Researcher: The starting design is a nanobody against a YqcC-like domain-containing protein from Pasteurellaceae.

Target: MKTKVRQHLTDLEIALRTHKQWDAVAPSLEDLANDQPFCIGTLSPTQWLQWVFIPRMHALLDAGADLPRNFSITPYLEEALKDESYLKAIHQPVLLIELLLKD

Nanobody: QVQLQESGGGLVQAGGSLRLSCTTSGFTDSIDYISWFRQAPGEEREFVGAIRWNGGGTDYADSVKGRFTISRDNAKNTFYLQMNSLKTEDTAVYYCAALELFVRDRRRAEYYRYWGQGTQVTVSS

Predicted starting complex, target first:
Amino acid sequence: MKTKVRQHLTDLEIALRTHKQWDAVAPSLEDLANDQPFCIGTLSPTQWLQWVFIPRMHALLDAGADLPRNFSITPYLEEALKDESYLKAIHQPVLLIELLLKD
Amino acid sequence: QVQLQESGGGLVQAGGSLRLSCTTSGFTDSIDYISWFRQAPGEEREFVGAIRWNGGGTDYADSVKGRFTISRDNAKNTFYLQMNSLKTEDTAVYYCAALELFVRDRRRAEYYRYWGQGTQVTVSS
């Protein structure tokens, strides 16, 4: 399970980079401190994936910690990125992670 | 896995105060919020409030705003619900619960996997 989650996180990063959705400059500390789900209002969906989701998941894996279960990111991506040509590419690795971590 | 245990429930007169405790143990790296819910007989569990695990934000149900305060003792991984100006309507079993990272709605009980066993609060008139 952990090896598959790491692979899907890598595939997500590759998809973000391939579609020019991987920024070189981090958001401000203020924008990252947003306590709304997915940092709505300060981060785009792809910024949230790059700067919050991916690093937090790698940190949990590296620490040997329990991973969060039963989260649902893909409905948010479907709504927020519905008009973007790259939605399918971003969606697939996230969905595979969700399915691995669903109870 | 995180484990939760409530304490501090009891009988109190209307207008009085009571402080509940929630002690956490186990693995907490994937926890985003510690929350309080309550359940009166014949009712569904009702959101009371939440505090972010790593500090900062709190969130309260409208029915308790200004009367209840959630805080944390960082030295002991213990969370408190301070209940002031208690009303008979506050009578319920109070539950501590832990919300995992990346969940959309901290106010809905069905999104919580980790619960304490509950502590009874009875407010008499």

How does it sit?

Modeller: The structures and binding outcomes here are all computer predictions, not measurements. Numbering is sequential along each chain, with no antibody scheme.

CDR3 makes most of the contacts. Its F102 nestles among target W48, F53, R56, M57, P68 and F71. Binder E100 and L101 also meet target P68, binder R104 lies against target F38, and binder R113 forms a salt bridge with target D103. CDR1 reaches target A65 and P68, and CDR2 reaches target D35.

Researcher: The first candidate makes the binder swaps R52K, L101A and V103H. What happens?

Modeller: Originally, R52 rests against target D35, L101 meets target R56 and P68, and V103 has no lasting contact. Predicted affinity rises sharply, making this the baseline.

K52 forms a salt bridge with D35. H103 hydrogen-bonds to the backbone of target R69 and lies against N70 and F71. A101 only grazes the target, while binder D32 gains a salt bridge to R56, perhaps because alanine leaves room. Binder Q1 loses its backbone hydrogen bond to target D66. No single swap can take the credit.

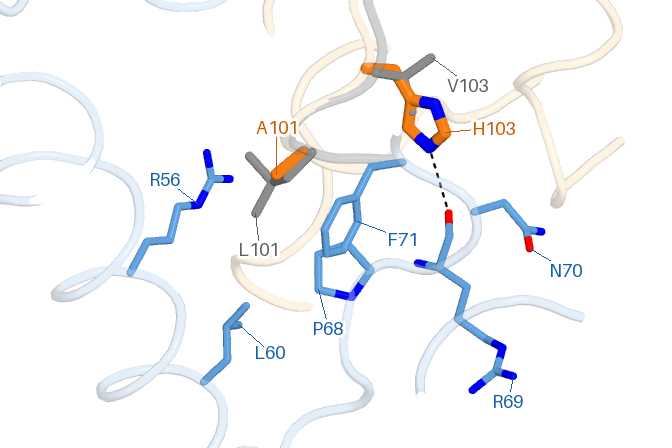
L101A and V103H, with old side chains gray, new ones orange, and target R56, L60 and P68 to F71 blue. Dashes in these pictures mark polar contacts in a single prediction; the text follows the consensus of the predictions, so the two can differ.

Researcher: What about I31E, D32E and R106H?

Modeller: In CDR1, I31 brushes target R56 and D32 pairs with it, while R106 in CDR3 skims target D35. This candidate is predicted to bind far worse than the baseline. E32 keeps the salt bridge, E31 still brushes R56, and H106 has no regular partner. These small contact changes don't explain the loss.

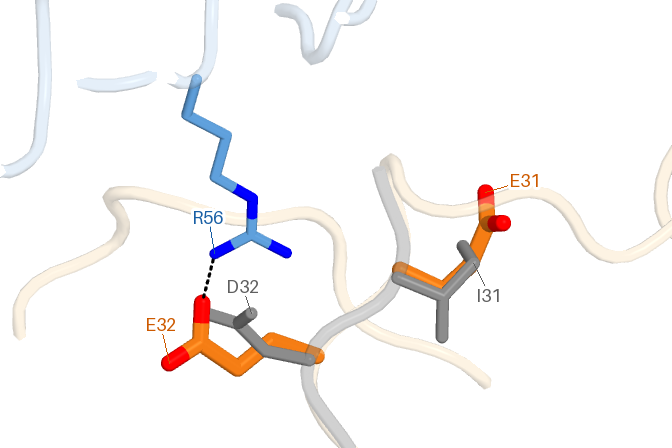
I31E and D32E beside target R56.

Researcher: And D32P alone?

Modeller: It replaces the aspartate paired with target R56. The predicted effect is strongly negative, and no reliable pose emerges. Proline removes the charge and constrains the backbone, and either could matter.

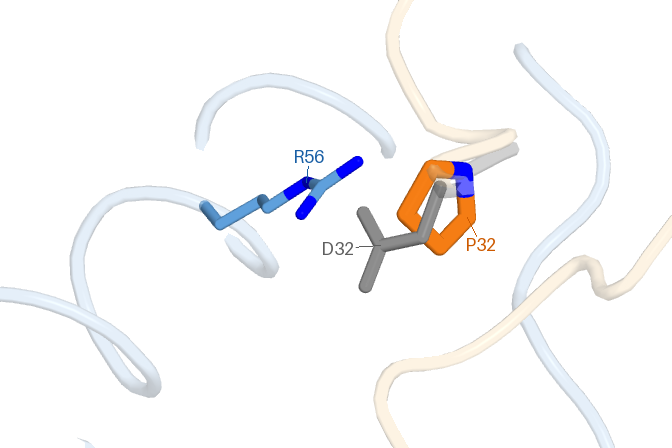
D32P overlaid on the baseline pose, near target R56.

Researcher: Next door, what does I31R do?

Modeller: I31 has only a glancing contact with target R56. Predicted affinity falls steeply, leaving the binder's placement uncertain. Arginine may repel R56, though glutamate here was also part of a poor candidate, so the loop may simply prefer a nonpolar residue.

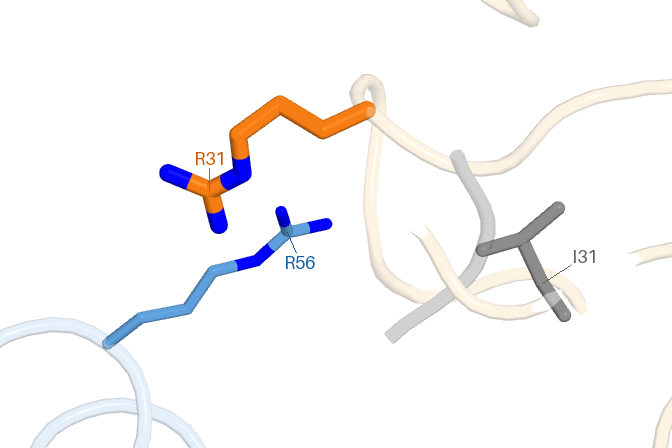
I31R overlaid on the baseline pose, near target R56.

Researcher: How does D32Q fare?

Modeller: Again the old residue is the salt-bridge partner of target R56. The candidate is predicted to bind much worse, with no dependable pose. Glutamine can hydrogen-bond and lacks proline's rigidity, which suggests that the negative charge matters.

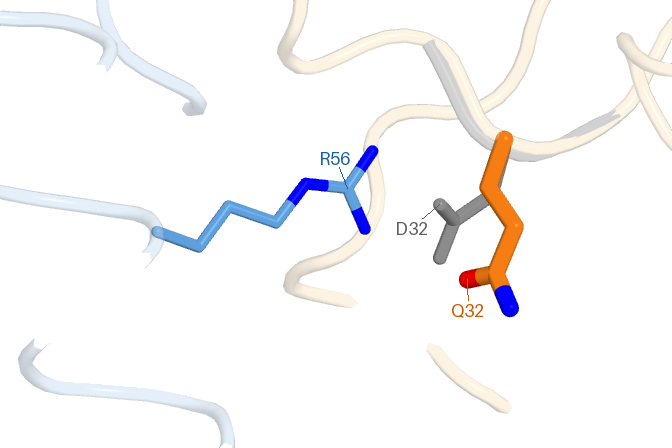
D32Q overlaid on the baseline pose, near target R56.

Researcher: What about Y111D in CDR3?

Modeller: Y111 makes no sustained contact with the target. The predicted effect is positive, and this candidate becomes the baseline. D111 has no target partner either, but binder R104 now also reaches target P37. An indirect change in the loop's shape is plausible, though the contacts don't establish it.

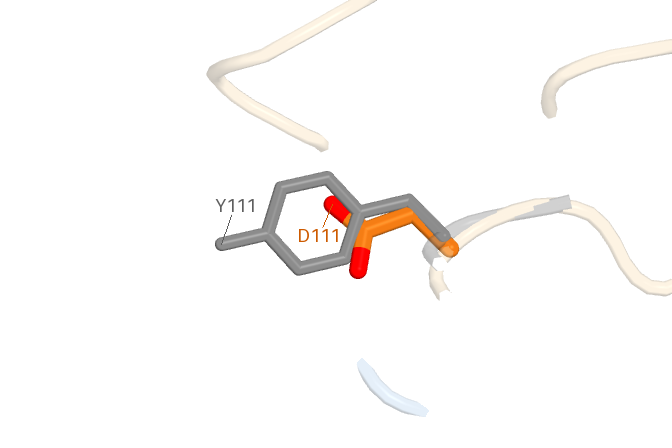
Y111D, with no target residue close enough to draw.

Researcher: With that carried forward, what does F102Y do?

Modeller: F102 occupies the largely hydrophobic pocket around target W48, F53, M57 and F71. Predicted affinity falls sharply. Y102 stays there, gaining target I73 but losing R56, and binder R104 loses target P37. The added hydroxyl may be costly to bury and may shift the ring.

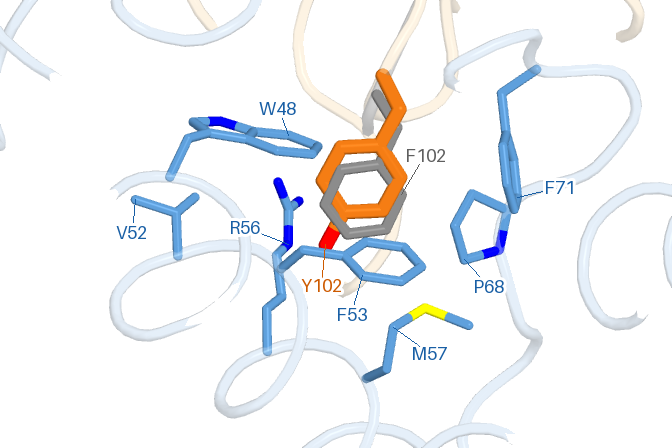
F102Y among target W48, V52, F53, R56, M57, P68 and F71.

Researcher: And F27W in CDR1?

Modeller: F27 has no consistent target partner. Predicted binding is about the same, so the baseline stays. W27 leans on target A65, and binder Q1 regains its hydrogen bond to target D66. These contacts apparently add little.

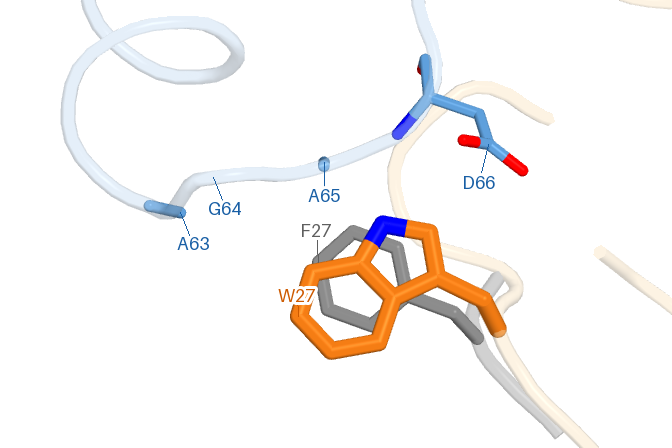
F27W beside target A63, G64, A65 and D66.

Researcher: What if F27Y, H103E and R113S come together?

Modeller: F27 is unengaged, H103 holds the target's R69 to F71 stretch, and R113 lies against R69 despite their like charges. The predicted effect is large and negative, with no trustworthy pose. Losing the histidine's contacts is a plausible cause, but that swap isn't isolated.

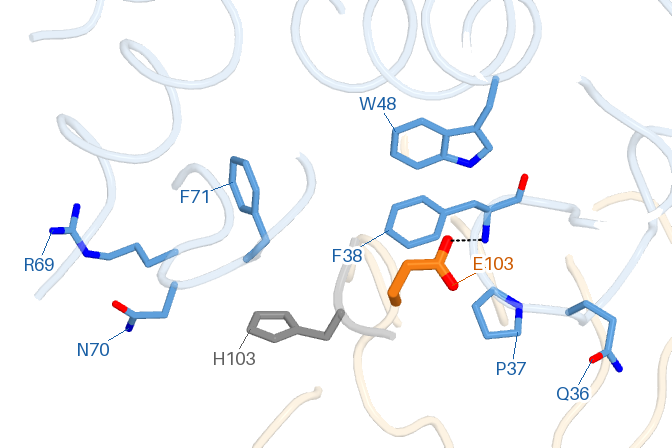
H103E with target Q36 to F38, W48 and R69 to F71.

Researcher: What does R104V change?

Modeller: R104 lies across target P37 and F38. Predicted affinity holds roughly level, and the swap isn't kept. Valine covers the same residues, and binder Q1 again bonds to target D66. This patch seems to need nonpolar contact more than charge.

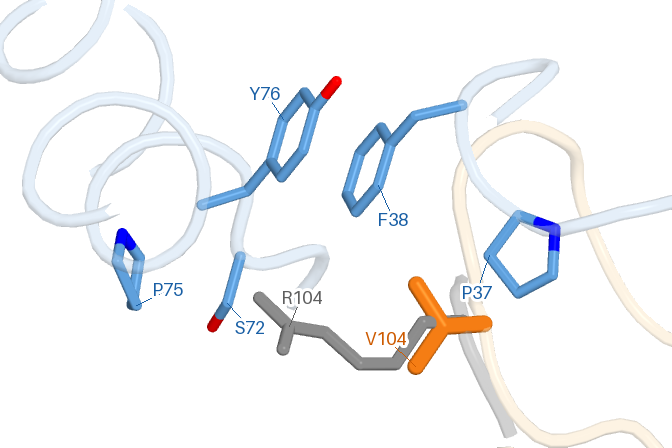
R104V with target P37, F38, S72, P75 and Y76.

Researcher: How about F27M, F102W and R113G?

Modeller: F27 has no regular contact, F102 fills the pocket, and R113 flanks target R69. This combination is predicted to bind far worse. W102 keeps the pocket contacts and adds target V52 and I73, while binder E100 gains a hydrogen bond to the R69 backbone. Neither M27 nor G113 engages the target. Tryptophan may crowd the pocket, or glycine may loosen CDR3.

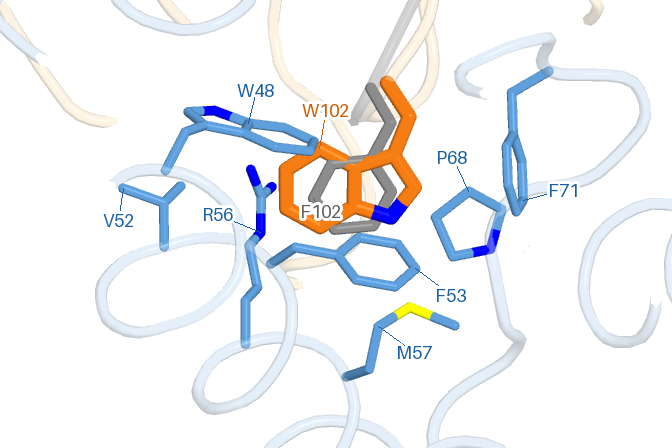
F102W among target W48, V52, F53, R56, M57, P68 and F71.

Researcher: And G57F, R104V and R106S?

Modeller: G57 in CDR2 and R106 both skim target D35, and R104 covers target P37 and F38. The predicted effect is roughly neutral, leaving the baseline in place. F57 settles against D35, V104 keeps the old contacts, and S106 has no firm contact. Neither arginine appears essential in this combination.

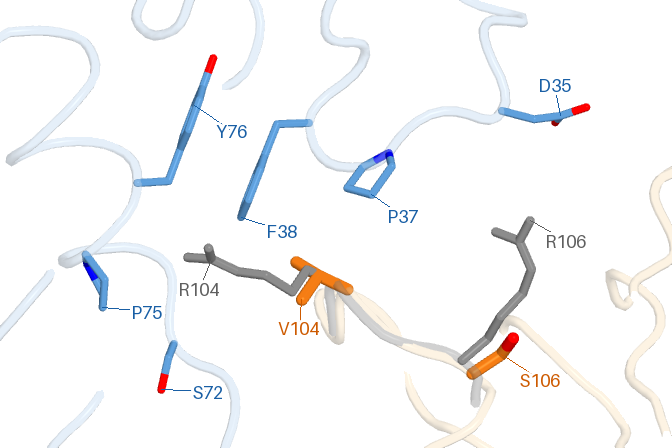
R104V and R106S with target D35, P37, F38, S72, P75 and Y76.

Researcher: What comes of S30G, E100D and H103Y?

Modeller: S30 touches target L60 and P68, E100 also meets P68, and H103 bonds to the backbone of target R69. Predicted affinity falls a long way, and the pose is unresolved. A floppier CDR1, a shorter acid or a bulkier ring at 103 could each be responsible.

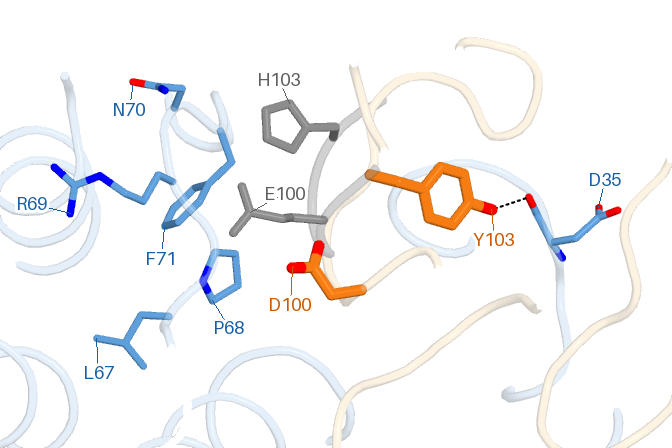
E100D and H103Y with target D35 and L67 to F71.

Researcher: What about F102I?

Modeller: F102 sits among target aromatics W48, F53 and F71. The candidate is predicted to bind much worse and cannot be placed reliably. Given the tyrosine and tryptophan results, the pocket probably needs phenylalanine's size and flat shape as well as its hydrophobicity.

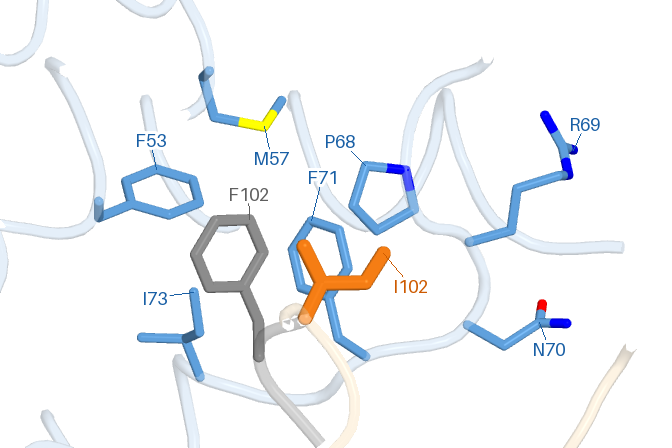
F102I overlaid on the baseline pose, with target F53, M57, P68 to F71 and I73.

Researcher: And R106K?

Modeller: R106 lightly touches target D35. Predicted affinity is essentially unchanged, so the baseline stands. K106 finds no stable partner, suggesting that this contact contributes little.

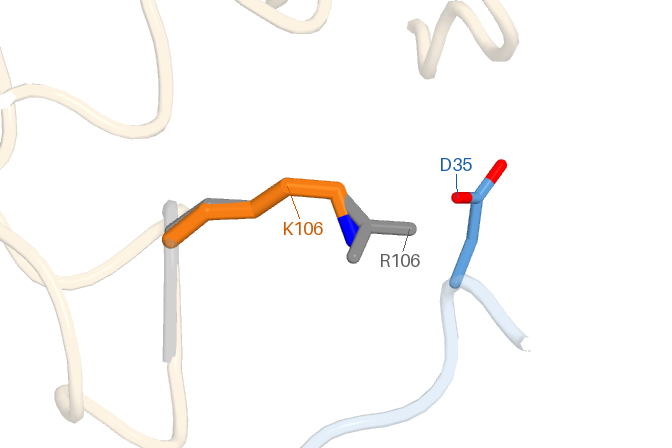
R106K near target D35.

Researcher: What do F27Y, G57E and R104K do together?

Modeller: F27 lacks a partner, G57 grazes target D35, and R104 rests on target P37 and F38. The predicted effect is strongly negative. Y27 reaches target A65, K104 keeps the old contacts, and binder Q1 bonds to target D66. E57, however, presses a negative charge against D35. That repulsion is the likeliest cause, though it isn't isolated.

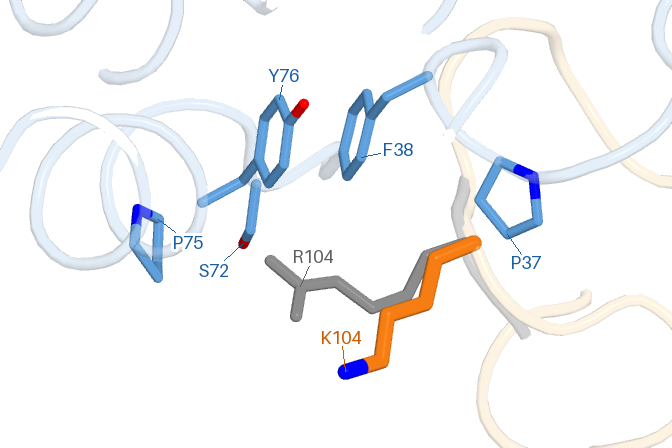
R104K with target P37, F38, S72, P75 and Y76.

Researcher: Which design comes out best overall?

Modeller: The baseline carrying R52K, L101A, V103H and Y111D. It is predicted to bind far better than the start, with a confidently modelled interface.

Its sequence: QVQLQESGGGLVQAGGSLRLSCTTSGFTDSIDYISWFRQAPGEEREFVGAIKWNGGGTDYADSVKGRFTISRDNAKNTFYLQMNSLKTEDTAVYYCAALEAFHRDRRRAEDYRYWGQGTQVTVSS

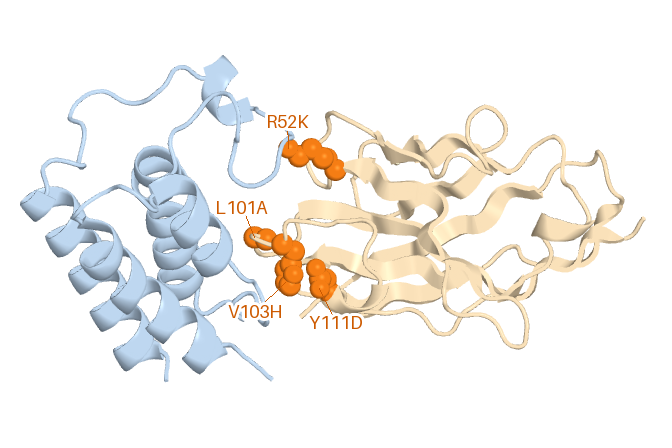
The final complex, with the target pale blue, the binder pale orange and the swapped side chains as orange spheres.

Researcher: So what does this target want from a binder?

Modeller: The predictions favor phenylalanine at binder position 102 for the hydrophobic pocket, and aspartate at 32 opposite target R56. As a group, they favor lysine at 52 for target D35, a small residue at 101, and histidine at 103 along the target's R69 to F71 loop. Aspartate at 111 seems to help indirectly, while binder positions 27, 104 and 106 tolerate some variety.

They argue against tyrosine or isoleucine at 102, removing the charge at 32, and arginine at 31. Less certainly, they disfavor tryptophan at 102, replacing H103, and an acid facing target D35. Extra contacts alone don't ensure higher predicted affinity.